Interviewer: What is the target, and where does the binder sit on it?

Designer: The target is the nitrogen regulatory protein P-II from Flavobacteriaceae. The binder, a nanobody, is modelled against a site made mostly of helices, with some adjoining loop residues. All structures and outcomes here are computed, not measured, with each effect coming from a comparison of predicted interfaces.

Interviewer: The target sequence is: MKLLLITAVSDFEKEIKQLLKKVNVKSYSYNNVKGVSNTTTEELNSNWFGAEHIENDSVVFYVFVDKEKVDHFFEQVHLFNSKLDSVSKIHLASFNIEKHN

The starting nanobody is: QVQLQESGGGLVQAGGSLRLSCTTSGFTGVTLESSWFRQAPGEEREFVGAIRGGSGRTDYADSVKGRFTISRDNAKNTFYLQMNSLKTEDTAVYYCAKKDLVWENGDFVVKTYWGQGTQVTVSS

The predicted pose of the binder on its target:
Amino acid sequence: MKLLLITAVSDFEKEIKQLLKKVNVKSYSYNNVKGVSNTTTEELNSNWFGAEHIENDSVVFYVFVDKEKVDHFFEQVHLFNSKLDSVSKIHLASFNIEKHN
Amino acid sequence: QVQLQESGGGLVQAGGSLRLSCTTSGFTGVTLESSWFRQAPGEEREFVGAIRGGSGRTDYADSVKGRFTISRDNAKNTFYLQMNSLKTEDTAVYYCAKKDLVWENGDFVVKTYWGQGTQVTVSS
């Protein structure tokens, strides 16, 4: 079993749920957060040192998932992100779990 | 049902200003880009400008840079083309377009939707 951590702007909440459903993930938890990124400002007009802080409404998902589903989910997130046009992307990491119930 | 409706076209004298609106409805996906195109009689449709869905970054054709401005009002599901310092060569049918990422047949696909067009006529 692995832990997936998924972060994105809140605009993608429904899309993340659809991607999870596509790989047959049955349960997860999520919450709203504030995210900070300089990437959007840098894409607009600025170099690294001239970027403004942009605070966004964001969402975090916590998913305990069978290891067999991890590669398929990463592929689906990669495909989703590849269609985005220099906008904020879904960020994804998987973690090994030392112990779980 | 996805729908785009332009408004605000008409007759204006050279040097004048005009603001076009594009009202959108029926969208359930993520907007990647909102854009304006125009087509003069006997010519192919040409890009005028666009605003990106997330960042709000705008891009314009060289022929309209500094004169035209795109903006949006997400609360009204509307985006705009402000046209200043109009020239007779700006006479065309103006179309709004929207590029969305939508869930279809088990995948996310990019779709582009078009309005029906509004006439802008610039007289000298």
């Amino acid at each position: 079993m692995k832990l997936l951590l998924i972060t994105a702007v809140s605009d993608f909440e429904k899309e993340i749920k659809q991607l999870l459903k596509k790989v047959n993930v049955k349960s997860y938890s999520y919450n709203n957060v504030k995210g900070v990124s300089n990437t959007t400002t840098e894409e607009l007009n600025s170099n690294w040192f001239g970027a403004e802080h942009i605070e966004n409404d964001s969402v975090v998902f916590y998913v305990f998932v069978d290891k067999e589903k991890v590669d398929h989910f990463f592929e689906q997130v990669h495909l989703f992100n590849s269609k985005l046009d220099s906008v904020s992307k879904i960020h994804l990491a998987s973690f090994n779990i030392e112990k779980h119930n | 049902q996805v729908q785009l409706q332009e408004s605000g076209g008409g007759l204006v004298q050279a040097g004048g200003s005009l603001r076009l609106s594009c009202t959108t409805s029926g969208f359930t996906g993520v907007t990647l880009e909102s854009s304006w195109f125009r087509q003069a009689p006997g010519e192919e449709r040409e890009f005028v400008g666009a605003i990106r869905g997330g960042s709000g970054r705008t891009d314009y054709a060289d022929s309209v840079k500094g004169r035209f401005t795109i903006s949006r009002d997400n609360a009204k599901n509307t985006f705009y083309l402000q046209m200043n310092s109009l020239k007779t060569e700006d006479t065309a049918v103006y179309y709004c377009a929207k590029k969305d990422l939508v869930w279809e047949n088990g995948d996310f696909v990019v779709k582009t939707y078009w309005g029906q067009g509004t006439q802008v006529t610039v007289s000298s």

Numbering runs sequentially along each chain, without an antibody scheme. Each candidate is compared with the baseline, the best design so far. What does W103D do in the binder's CDR3?

Designer: It underperforms in silico. Trp103 rests against the target's Gln18 and Lys22, while the aspartate version cannot be placed reliably. An acid might seem a good partner for that lysine, but it probably cannot replace the broad surface of the ring.

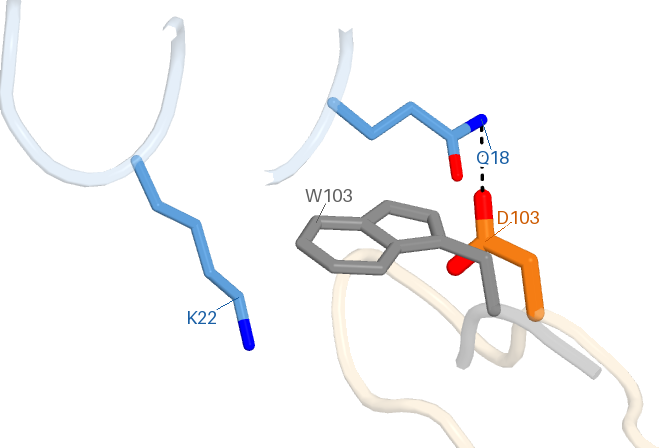
W103D is shown with the old side chain in gray, the new one in orange, and target residues Gln18 and Lys22 in blue. Only one of the repeated predictions is pictured each time, with dashes for its possible hydrogen bonds; the description keeps to bonds found in a majority of the models.

Interviewer: What about F108W, in the same loop?

Designer: It is predicted to diminish binding sharply. Phe108 nestles among the target's Glu15, Gln18, Leu19 and Phe80, with a backbone hydrogen bond to Lys83. Tryptophan yields no dependable complex, perhaps because its double ring is too large.

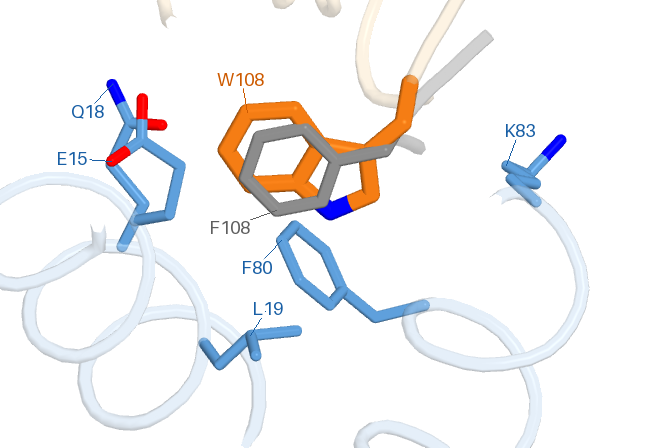
F108W is shown with target residues Glu15, Gln18, Leu19, Phe80 and Lys83.

Interviewer: And F108R?

Designer: That underperforms badly in silico. The model no longer settles on a placement. Arginine could in principle pair with the target's Glu15, but it would also bring a charge toward the nonpolar Leu19 and Phe80.

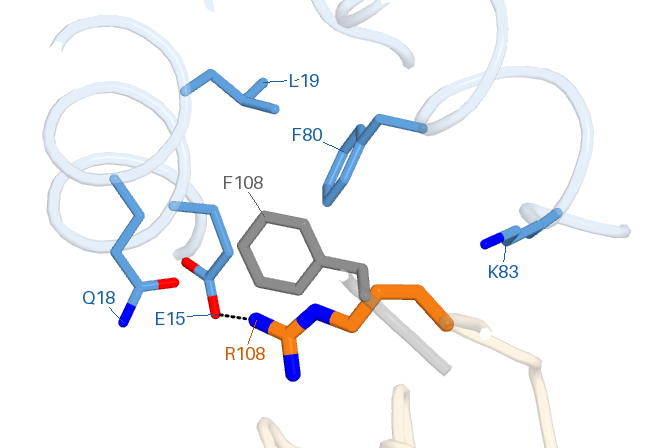
F108R appears among the target's Glu15, Gln18, Leu19, Phe80 and Lys83.

Interviewer: How does L32Y fare in CDR1?

Designer: This candidate is predicted to diminish binding. Leu32 only grazes the target's Lys83 and Leu84, and with tyrosine the docking becomes uncertain. The larger ring may disturb the loop, though such light contacts explain little.

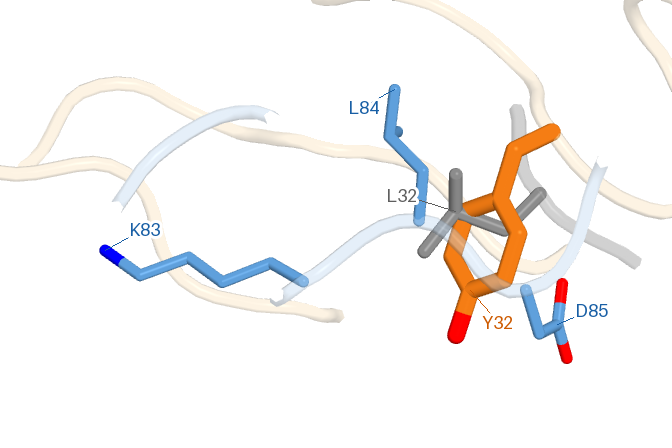
L32Y is drawn with the target's Lys83, Leu84 and Asp85.

Interviewer: What happens with K99Y in CDR3?

Designer: In silico, it underperforms the baseline. Lys99 forms a salt bridge with the target's Asp85. Tyrosine has no positive charge to offer, which may be why the candidate lacks a convincing bound arrangement.

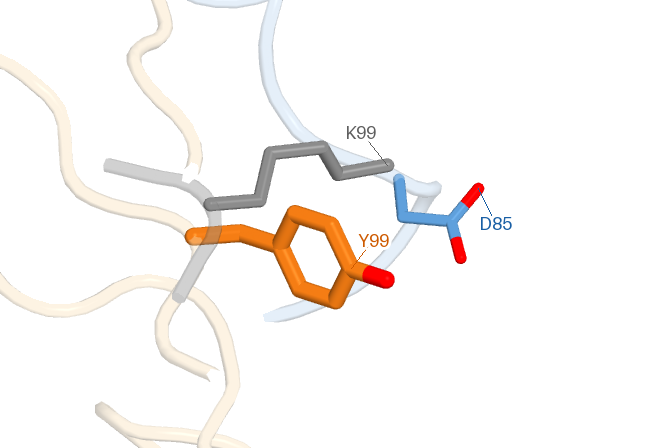
K99Y is shown beside the target's Asp85.

Interviewer: And R52S in CDR2?

Designer: Predicted binding is essentially unchanged. Arg52 brushes the target's Ser86, whereas serine hydrogen-bonds to it, and the binder's Thr28 gains a backbone hydrogen bond to the target's Lys14. The new bonds bring no net advantage, so the substitution is not kept.

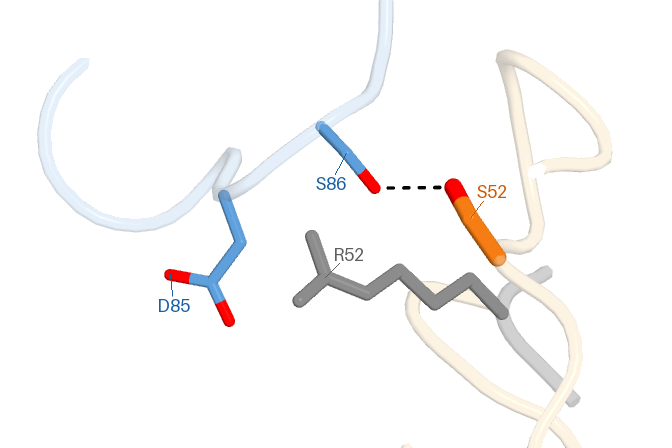
R52S appears with the target's Asp85 and Ser86.

Interviewer: What does D107T do in CDR3?

Designer: It is predicted to diminish binding. Asp107 makes a salt bridge with the target's Lys22, and the threonine version has no trustworthy placement. Threonine is polar but neutral, so the lost charge is a likely cause.

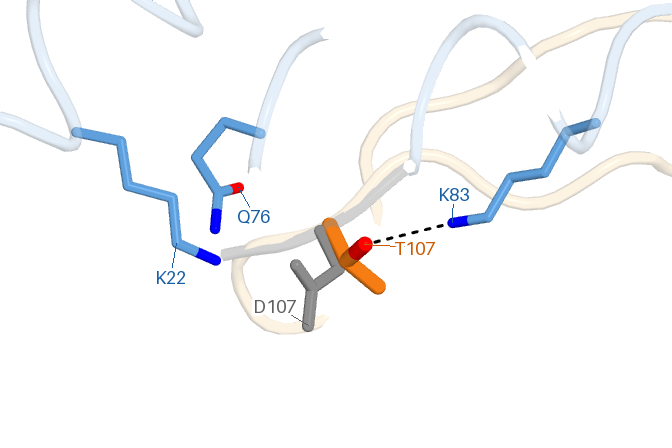
D107T is drawn with the target's Lys22, Gln76 and Lys83.

Interviewer: How about F108V?

Designer: It underperforms by a wide margin in silico. The binding geometry is unresolved, but valine is probably too short to span the target's Leu19 and Phe80 as phenylalanine does.

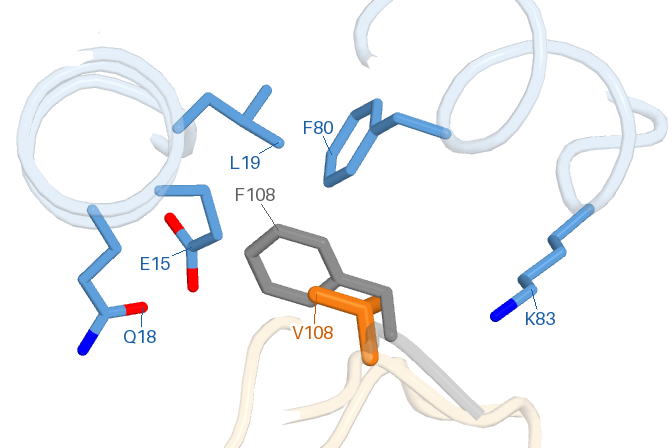
F108V is shown against the target's Glu15, Gln18, Leu19, Phe80 and Lys83.

Interviewer: And F108I?

Designer: This too is predicted to diminish binding greatly. Again no reliable complex emerges. Isoleucine adds a carbon over valine, yet its branched shape seems a poor replacement for a flat ring.

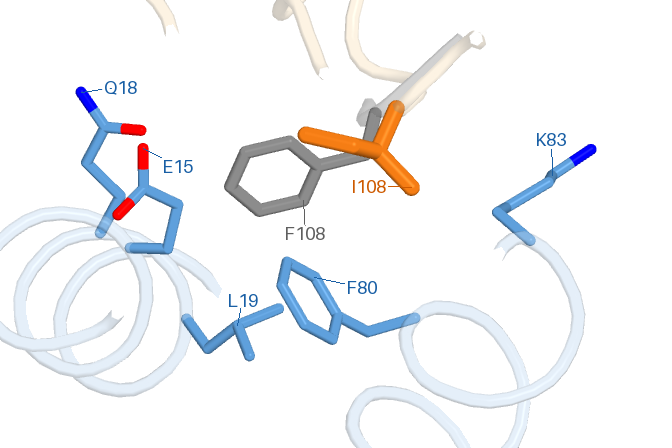
F108I appears with target residues Glu15, Gln18, Leu19, Phe80 and Lys83.

Interviewer: What comes of R57K in CDR2?

Designer: It is about level with the baseline in silico. Neither residue keeps a consistent contact with the target, and the charge is preserved. The starting design remains the baseline.

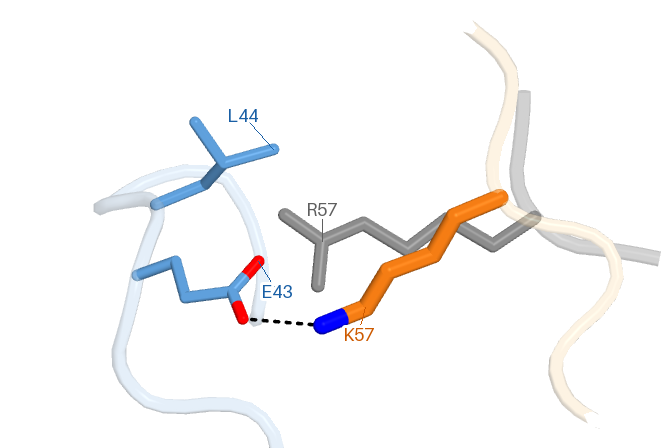
R57K is drawn with the target's Glu43 and Leu44.

Interviewer: What about G29Y in CDR1?

Designer: It outperforms the baseline in silico and is carried forward. Gly29 hardly reaches the target's Glu15, whereas tyrosine lies against Lys14 and Glu15 and hydrogen-bonds to Gln18. Those charged side chains have carbon stems that can support a ring.

Its binder neighbours join in: Phe27 contacts the target's Lys14, while Thr28 and Val30 gain backbone hydrogen bonds to Lys14 and Glu15, respectively. The benefit may come from both the new side chain and a better seated loop.

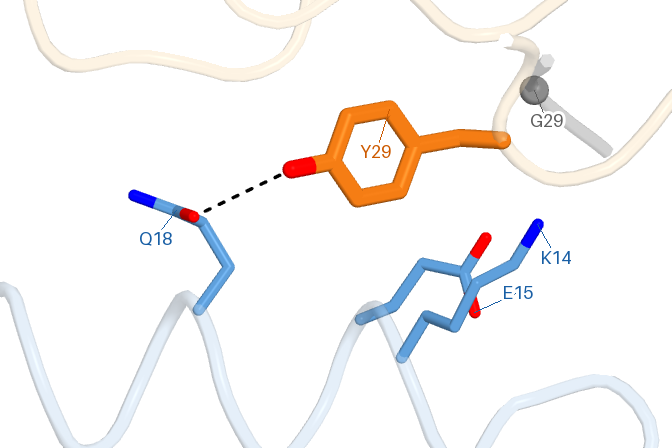
G29Y is shown with the target's Lys14, Glu15 and Gln18.

Interviewer: With Tyr29 in place, what does F108L do?

Designer: It is predicted to diminish binding severely. In this baseline Phe108 still sits among the target's Glu15, Gln18, Leu19 and Phe80. Leucine leaves the docking in doubt, suggesting that hydrophobic character alone is not enough.

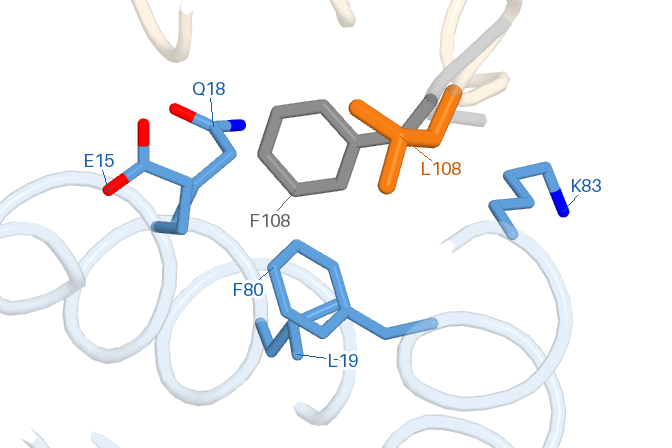
F108L is laid onto the earlier design's pose, with the target's Glu15, Gln18, Leu19, Phe80 and Lys83.

Interviewer: And F108N?

Designer: The candidate underperforms heavily in silico. It cannot be positioned with any certainty, and a small polar amide presumably offers little to the nonpolar target surface that the ring covers.

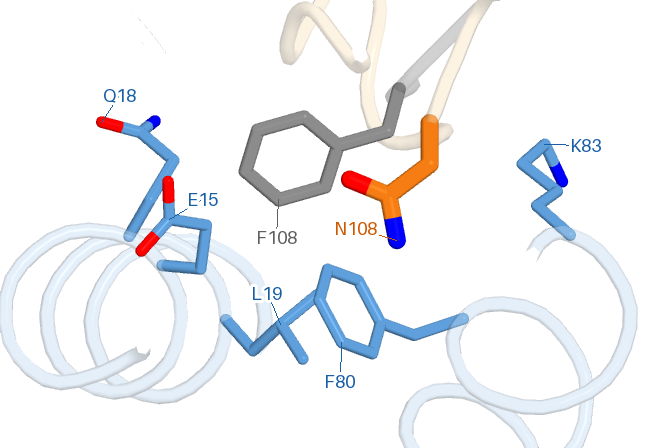
F108N is overlaid on the earlier design's pose, beside the target's Glu15, Gln18, Leu19, Phe80 and Lys83.

Interviewer: How does D100A fare in CDR3?

Designer: It is predicted to boost binding greatly, and it joins G29Y in the baseline. The contacts do not explain this. Neither Asp100 nor Ala100 engages the target steadily, and the binder's Phe27 and Thr28 actually lose their contacts with the target's Lys14. Removing the charge might favor a useful CDR3 shape, but that is conjecture.

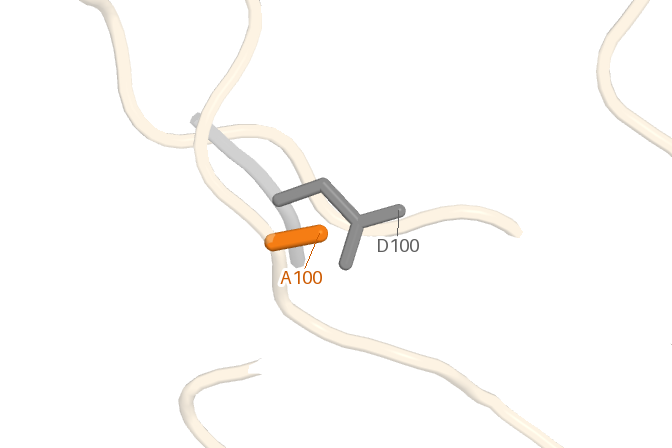
D100A is shown with no target residue close enough to be drawn.

Interviewer: What about V30L in CDR1?

Designer: In silico it underperforms by a large margin. Val30 touches the target's Phe12 and Glu15, with a backbone hydrogen bond to Glu15. Leucine touches both and reaches Asp11 too, but that bond disappears, as do Tyr29's contacts with the target's Lys14, Glu15 and Gln18.

The binder's Glu33 also comes near the target's Asp85, a like charge. Thr28 regains its backbone bond to the target's Lys14, and Leu101 meets the target's Lys83, apparently without compensating. The longer side chain probably shifts CDR1 and dislodges its neighbour, so valine stays.

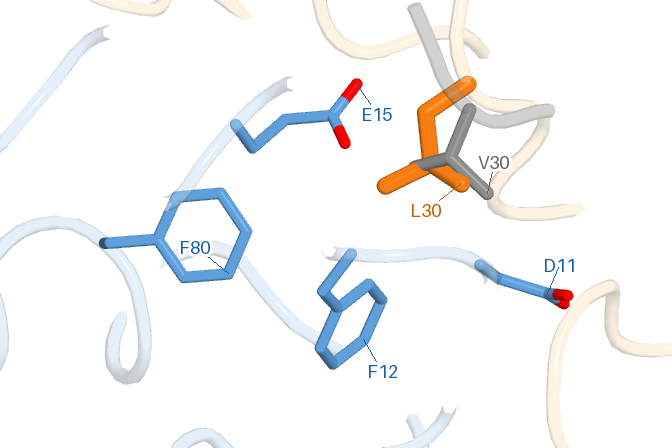
V30L appears with the target's Asp11, Phe12, Glu15 and Phe80.

Interviewer: And Y29F?

Designer: It is predicted to diminish binding. Phenylalanine still lies against the target's Lys14 and Glu15 and touches Gln18, but cannot hydrogen-bond to it. Since only the hydroxyl is removed, that bond likely contributes, and tyrosine is retained.

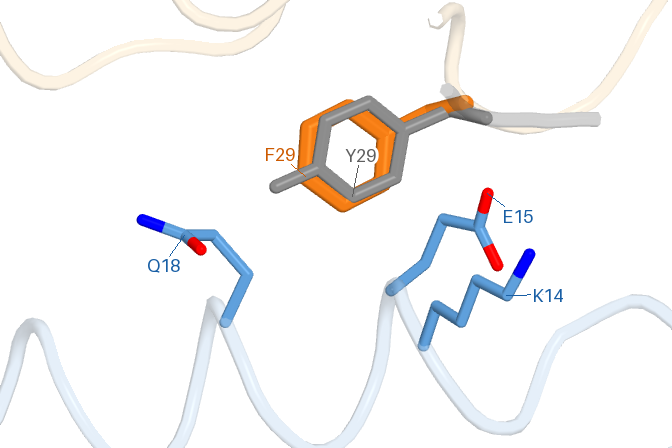
Y29F is drawn with the target's Lys14, Glu15 and Gln18.

Interviewer: Which design is best overall?

Designer: G29Y/D100A, which far outperforms the start in silico, although its predicted interface is only moderately confident.

Its sequence is: QVQLQESGGGLVQAGGSLRLSCTTSGFTYVTLESSWFRQAPGEEREFVGAIRGGSGRTDYADSVKGRFTISRDNAKNTFYLQMNSLKTEDTAVYYCAKKALVWENGDFVVKTYWGQGTQVTVSS

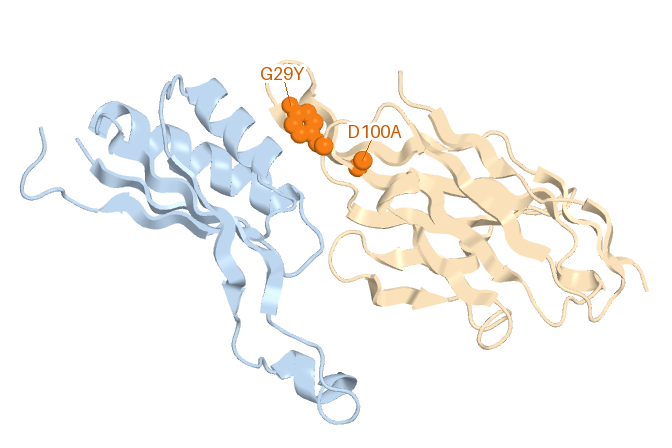
The whole final complex is shown with the target in pale blue, the binder in pale orange, and the G29Y/D100A side chains as orange spheres.

Interviewer: What does this target want from a binder?

Designer: The predictions favor aromatic side chains against its helices, flanked by matched charges. Binder position 108 calls for phenylalanine over the target's Leu19 and Phe80. Position 103 favors tryptophan across the target's Gln18 and Lys22, and position 29 favors tyrosine, with its ring on the target's Lys14 and Glu15 and its hydroxyl available to Gln18. Next door, a compact valine at 30 suits the target's Phe12.

Among charges, they favor an acid at 107 facing the target's Lys22 and a base at 99 facing its Asp85. The binder's Arg52 also pairs with Asp85 in the final model, though serine does about as well there in the starting design. Away from direct contact, alanine is preferred to aspartate at 100.

The predictions argue against larger, aliphatic or polar replacements for Phe108, aspartate at 103, neutralizing 99 or 107, and added bulk at 30 or 32.